Interviewer: The target is the UPF0301 protein Nmul_A2478 from Pseudomonadota: MQSVDLTHHFLIAMPAMTDPFFAKTLTYICEHSDQGALGLVVNRPIDLTLKDLLDQLDISSDDQLTRRFPIMFGGPIQLDRGFVLHQPVGEWQSTMAVNDDVGLTTSLDILRAIANGESPRQLLVALGYSGWAPGQIEHELSRNAWLTVPASPAIIFELPAEERLTAAMRLLGVDFSSLSDEVGHA

The starting binder is: MKDTFEVRMYRQIRDEINDLLAAVEEAAGNGGEISDDEWKSNLSQLRLNRRELLEIVERLAAEGAPEEELEFFEEIYDEADEAVEAYEEYRAQ

A model of the two together, with the target as the first chain:
């Protein structure tokens, strides 16, 4: 089977998506192969901060940023486990390199480093992940469930969650800002 | 056995479990020490790993997954359980 490599791509839920979990989601694909795919939803914050997660893991932190750092709902699998996307790839114990630039880490050493004020340069923290069985994501694409676009790390790491979907659609050349310009000129 | 993300992640988590077990065995046996904060955090990590492995084993059993895959996760569950017990015994009351 010849795989389509969607690693380091965004999946943008099509507007006709009827599944309420996937409606208006932006999903970052961390790995795609003939064994399936793994992704993190990157635009759905949950009502839990990084400080709350660290407390649940008995990791002490006095860094003020953890008290306000949002956690994303990454997907329905392993909802109690943190998945950290980060730059640079680094030397964490359980890192999967998405590419030369972005890592996905599941070990607690990265969370301990963040708690001590030694965080990676860029990070996003999610609880849970989204998984696709072999062939599943390809089948969903053939049914027009998703738009795909090569990911921009700036969208993941530098934008607030509510702006990420619109920014990803702009990578495809869809510009909702032109609709806003018409409203302001009467 | 399929080389899924879940399998690869839990190979790495297995290494973490074994590292933590080695640390408490050294502390117990030959004058190594684990601080209260480190002990508590390590035990919390091991309990998380054990709980997640149980959930995976239960899901795979319910789905009728291949025996090889089920045994892989069951073995790691047993290792996590052993490590949890070692940490609990280190501070036994």

Designer: Every structure and outcome here is a computed prediction, not a laboratory measurement.

Interviewer: Does E38D+Q45V+E52Y sacrifice binding strength?

Designer: No, predicted strength improves greatly. On the binder's second helix, Asp38 gains a salt bridge and a backbone hydrogen bond with target Arg112, where Glu38 had no steady contact. Val45 rests on target Leu108, as glutamine did. Tyr52 gives up a salt bridge to target Arg81 but lies against Gln78, Asp80 and Arg81, hydrogen bonding to Asp80. No replacement can take sole credit, and all enter the working design.

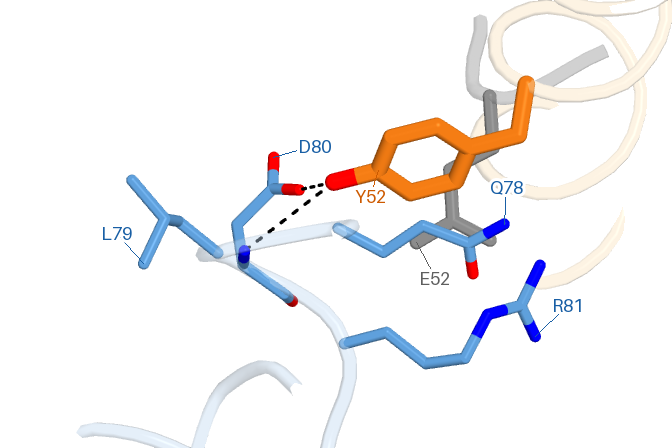
E52Y beside target Gln78, Asp80 and Arg81, with the old side chain gray, the new one orange and target residues blue. In every panel, a dashed line is a polar contact in that particular model; the text counts only contacts that most of the models share.

Interviewer: Imagine the working design with only Y10E changed. How does its affinity compare?

Designer: Predicted affinity is far lower. Tyr10, on the first helix, hydrogen bonds to target Gln78 and Arg81, while the glutamate variant has no reliable docking. Tyrosine's reach or ring may matter more here than a charge complementary to arginine.

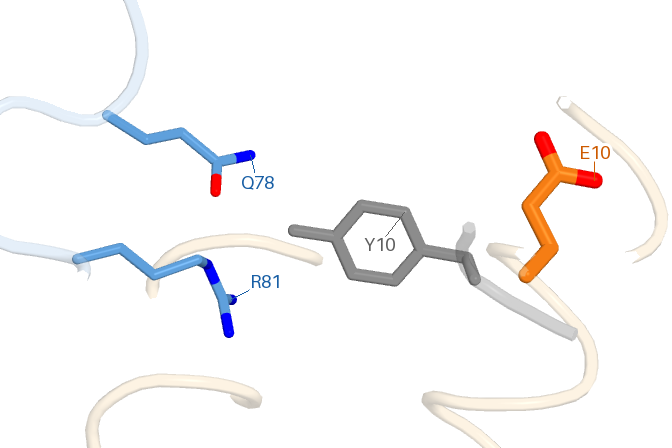
Y10E overlaid on the earlier pose, near target Gln78 and Arg81.

Interviewer: How does binding shift, if at all, with T4N+M9Y+D38W?

Designer: Predicted binding drops sharply, and the binder's placement becomes uncertain. Thr4, in a loop, only grazed target Gln35, but Met9 sat against Phe83 and Asp38 paired with Arg112. Crowding from tyrosine or the lost charge could each be responsible.

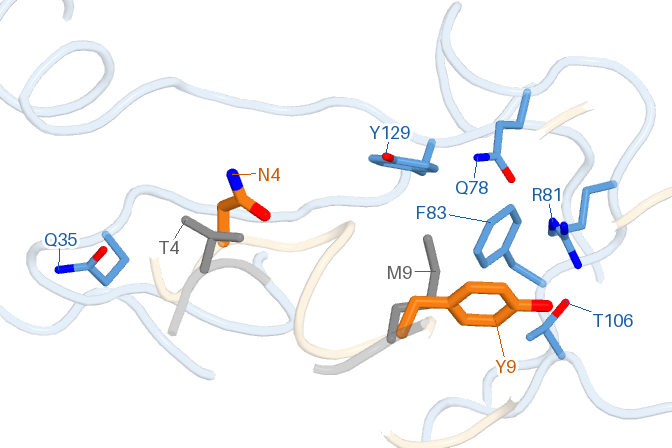
M9Y and T4N overlaid on the earlier pose, with target Gln35, Phe83 and Thr106.

Interviewer: Is D38Q+K40F+R51L a neutral change?

Designer: No, it is predicted to be very detrimental, leaving no trustworthy arrangement. It removes the charges that paired binder Asp38 with target Arg112 and binder Arg51 with target Asp80. It also puts an oily ring where Lys40 met target Asp58. I cannot separate these effects.

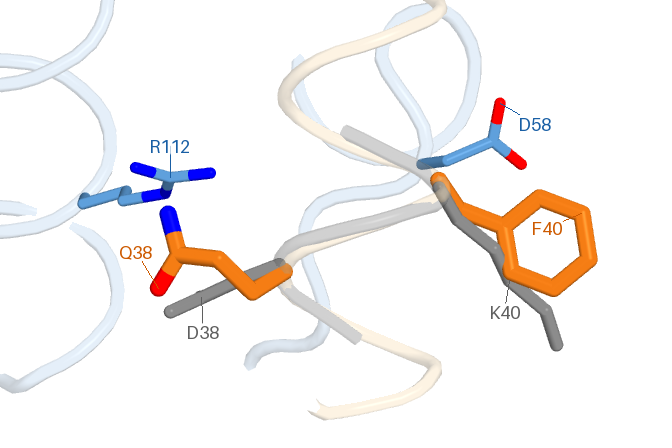
K40F and D38Q overlaid on the earlier pose, near target Asp58 and Arg112.

Interviewer: Does V45Y+Y52Q cost binding strength?

Designer: No, predicted strength rises greatly. Tyr45 keeps valine's contact with target Leu108 and adds hydrogen bonds to Arg81 and the Thr106 backbone, suiting a spot that is partly nonpolar and partly polar. The smaller Gln52 still touches target Gln78 and bonds to Asp80. Although binder Tyr10 and Leu48 lose contact with Arg81, the pair joins the working design.

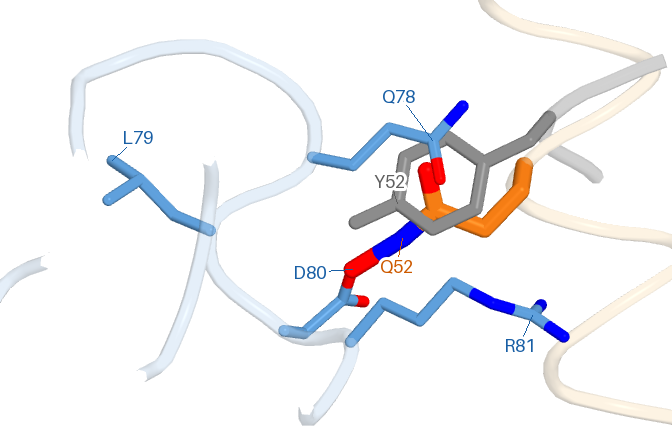
Y52Q beside target Gln78, Asp80 and Arg81.

Interviewer: Picture a version differing only by Y10H+E16L. How does it compare?

Designer: Its expected affinity is much lower. His10 bonds to target Arg81 in place of Gln78. Leu16, on the first helix, still lies against target Gln93 and Ser107 but cannot make glutamate's hydrogen bond to the Leu108 backbone. Binder Asp19, Tyr45 and Gln52 also lose hydrogen bonds, suggesting a wider disturbance.

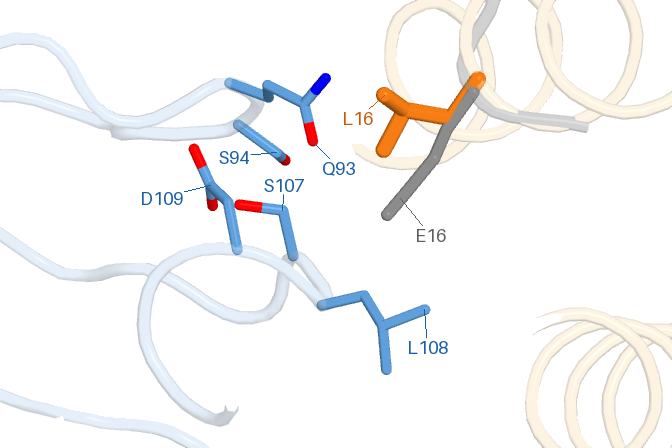
E16L near target Gln93, Ser107 and Leu108.

Interviewer: Can you tell me how binding shifts with E6M+E16N?

Designer: It shifts far downward in the prediction, with no dependable docking. Glu6 only brushed target Gln78 and Tyr129. I therefore suspect the shorter Asn16 cannot replace glutamate's bond to the target Leu108 backbone, though methionine may contribute.

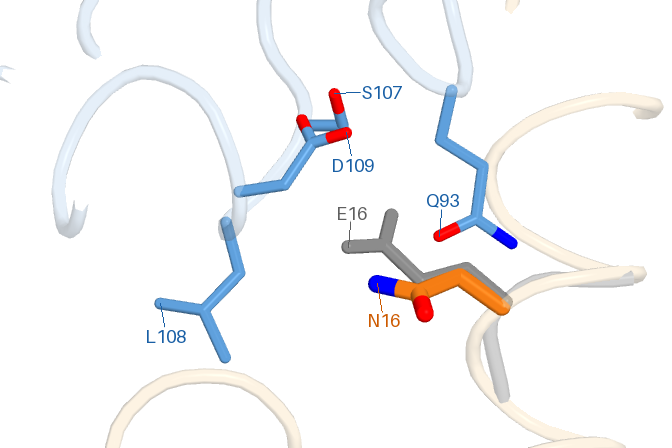
E16N overlaid on the earlier pose, near target Gln93, Ser107 and Leu108.

Interviewer: Is Q12E+N42D+Q52E neutral for binding?

Designer: Yes, about neutral as modelled. Glu12 touches target Ser94 as glutamine did, and Asp42 turns a hydrogen bond with target Arg112 into a salt bridge. Glu52, however, replaces a hydrogen bond to target Asp80 with a nearby like charge. Gains and losses may cancel, and the working design stays.

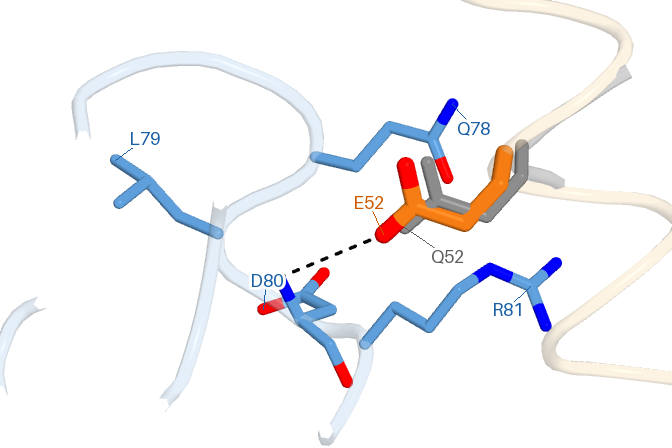
Q52E beside target Gln78, Asp80 and Arg81.

Interviewer: Does Q12L give up binding strength?

Designer: No, predicted strength improves. On the first helix, Leu12 keeps glutamine's contact with target Ser94 and also reaches Met96, while binder Phe5 gains contact with target Leu104. Leucine probably extends this hydrophobic cluster. It goes into the working design.

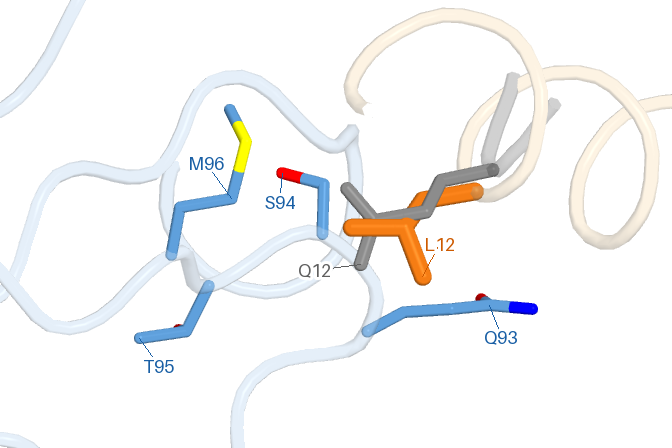
Q12L near target Ser94 and Met96.

Interviewer: Suppose the only difference is R51E. How does affinity compare?

Designer: Predicted affinity is roughly unchanged. Arg51, on the second helix, forms a salt bridge with target Asp80, and glutamate puts a like charge there instead. The contacts don't explain this tolerance, but the bridge appears dispensable. The working design keeps arginine.

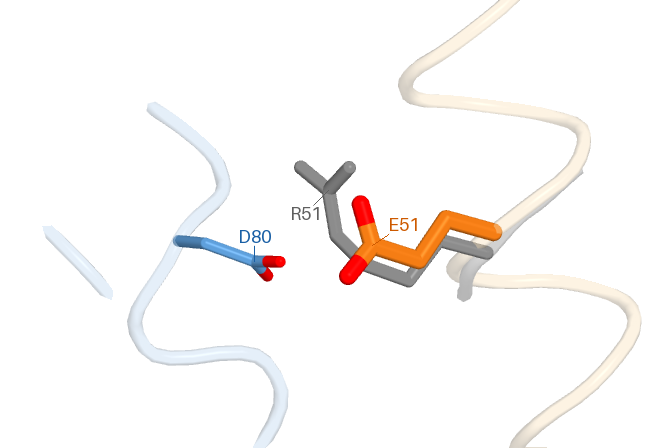
R51E beside target Asp80.

Interviewer: Which way, if any, does binding move with R8W+N49D?

Designer: Steeply downward, by prediction. Trp8 touches target Met96 but forfeits arginine's salt bridge to Glu31, and binder Phe5 loses target Leu104. Asp49 converts a hydrogen bond with target Arg81 into a salt bridge, which looks favorable. Tryptophan is thus the likelier cause, though it isn't tried alone.

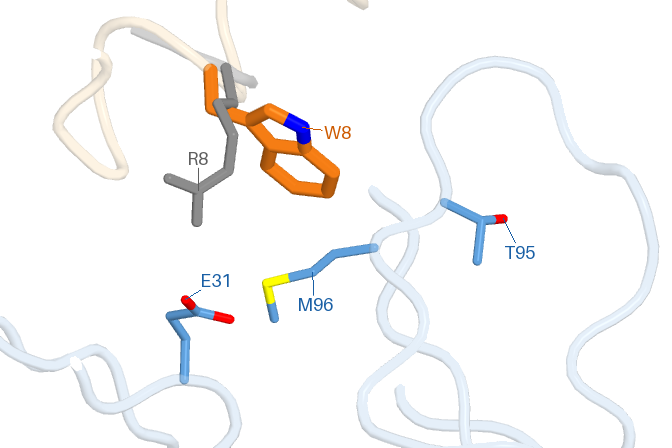
R8W near target Glu31 and Met96.

Interviewer: Is L12I+K40R a neutral change?

Designer: No, it is predicted to be detrimental. Arg40 settles against target Asp58, which lysine only skimmed. Ile12 keeps target Ser94 but misses Met96, and binder Phe5 loses target Leu104. These are the contacts leucine brought, so where the side chain branches may matter.

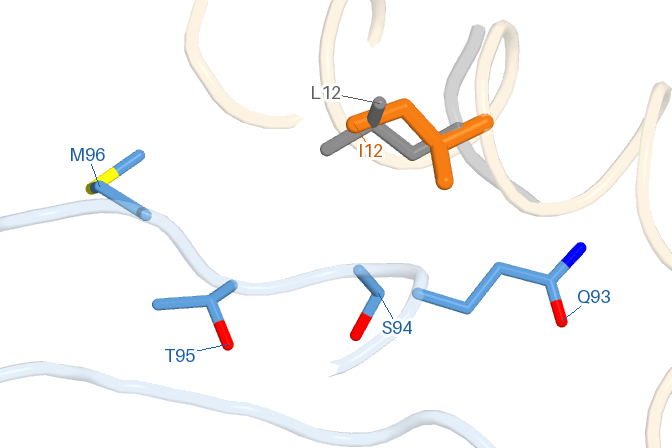
L12I near target Ser94 and Met96.

Interviewer: Does F5H+S41D sacrifice binding strength?

Designer: Yes, predicted strength falls heavily, and no convincing complex emerges. Phe5 nestles among target Leu38, Met96, Leu104 and Tyr129, a nonpolar setting that probably suits histidine poorly. Ser41 hydrogen bonded to target Arg112, and changing it may also contribute.

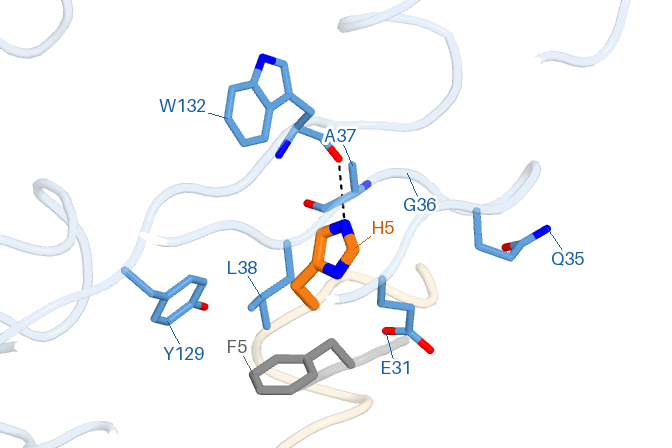
F5H near target Leu38 and Tyr129.

Interviewer: Imagine changing only M9V. How does affinity compare?

Designer: Computed affinity is lower. Met9, on the first helix, lies against target Phe83, Met96 and Thr106. Valine loses Phe83 and hardly reaches the others, so it seems too short to fill the space.

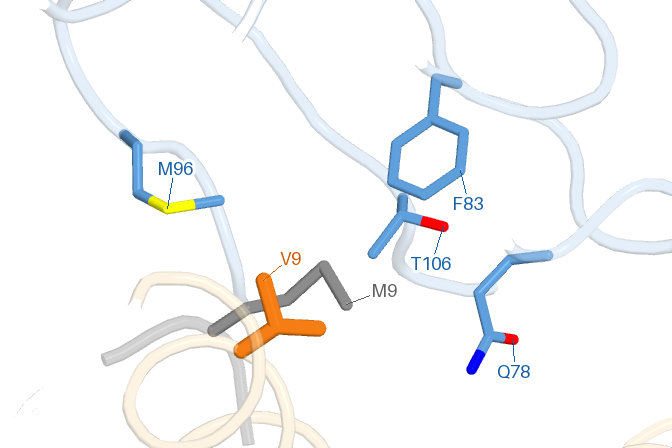
M9V near target Phe83, Met96 and Thr106.

Interviewer: How does binding shift, if at all, with L12Q+Y45Q+Q52E?

Designer: It shifts far downward in the model. Gln12 loses target Met96. Gln45 still touches target Leu108 but lacks tyrosine's hydrogen bonds to Arg81 and Thr106. Glu52 gains a salt bridge with target Arg81 but stops bonding to Asp80. Undoing Leu12 probably explains part of the drop, and losing Tyr45 plausibly adds to it.

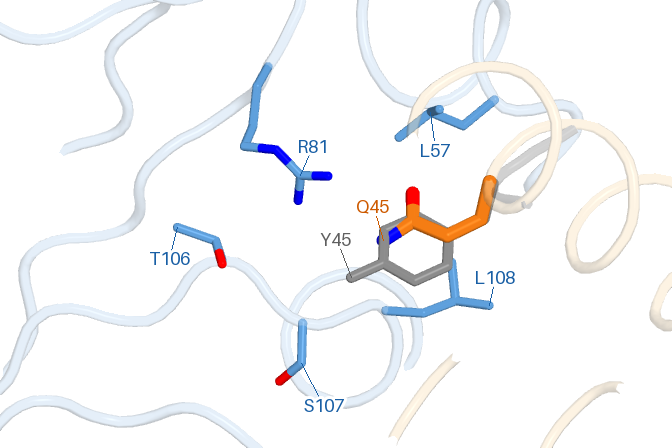
Y45Q near target Arg81, Thr106 and Leu108.

Interviewer: Is F5Q+M9L+E16D neutral as far as binding goes?

Designer: No, the prediction is that it hurts. Gln5 touches target Ala37 and Leu38 but loses Met96, Leu104 and Tyr129. Leu9 keeps target Phe83 and trades Met96 and Thr106 for Tyr129. Asp16 bonds to target Ser94 instead of the Leu108 backbone. These substitute contacts may soften the loss.

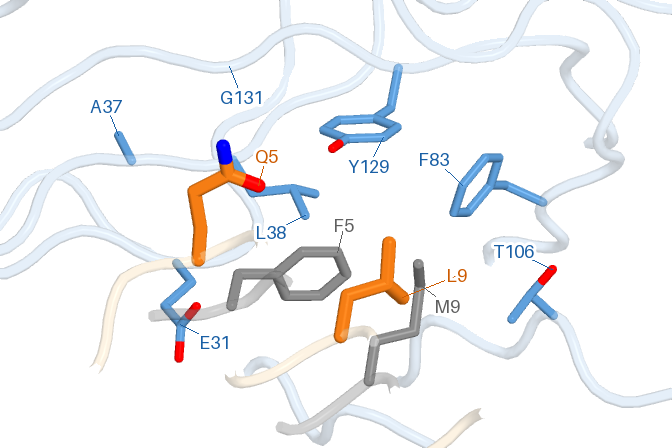
F5Q and M9L near target Leu38, Phe83 and Tyr129.

Interviewer: Which design comes out best overall?

Designer: The one carrying Q12L+E38D+Q45Y+E52Q, predicted to bind far better than the start, with a confidently modelled interface. Its sequence is: MKDTFEVRMYRLIRDEINDLLAAVEEAAGNGGEISDDDWKSNLSYLRLNRRQLLEIVERLAAEGAPEEELEFFEEIYDEADEAVEAYEEYRAQ

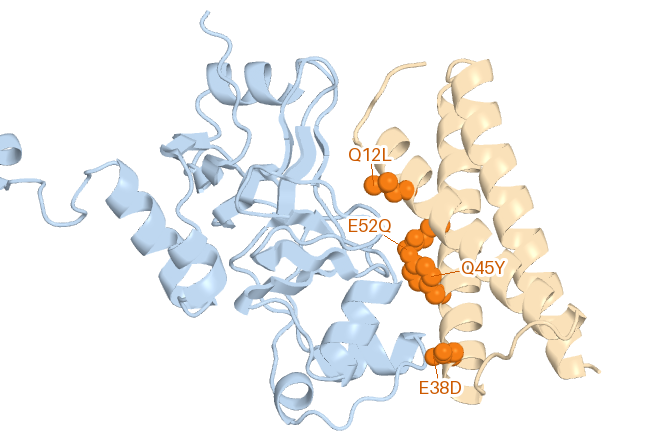
The final complex, with the target pale blue, the binder pale orange and side chains that differ from the start as orange spheres.

Interviewer: What does this target want from a binder?

Designer: On the first helix, the predictions favor well-fitted nonpolar side chains, Phe5, Met9 and Leu12, gathered around target Met96 and Phe83. Beside them, they favor Tyr10 bonding to target Gln78, Glu16 reaching the target Leu108 backbone, and Arg8 pairing with target Glu31.

On the second helix, they favor Asp38, Ser41 and Asn42 around target Arg112, Tyr45 spanning target Leu108 and Arg81, and Gln52 bonding to target Asp80. Binder position 51 tolerates charge reversal.

The evidence is clearest for keeping Leu12 and avoiding glutamate at 10 or valine at 9, since those replacements are tried alone. More tentatively, the predictions discourage polar residues at 5, bulky rings at 8 or 9, shorter or nonpolar side chains at 16, and losing the charge at 38.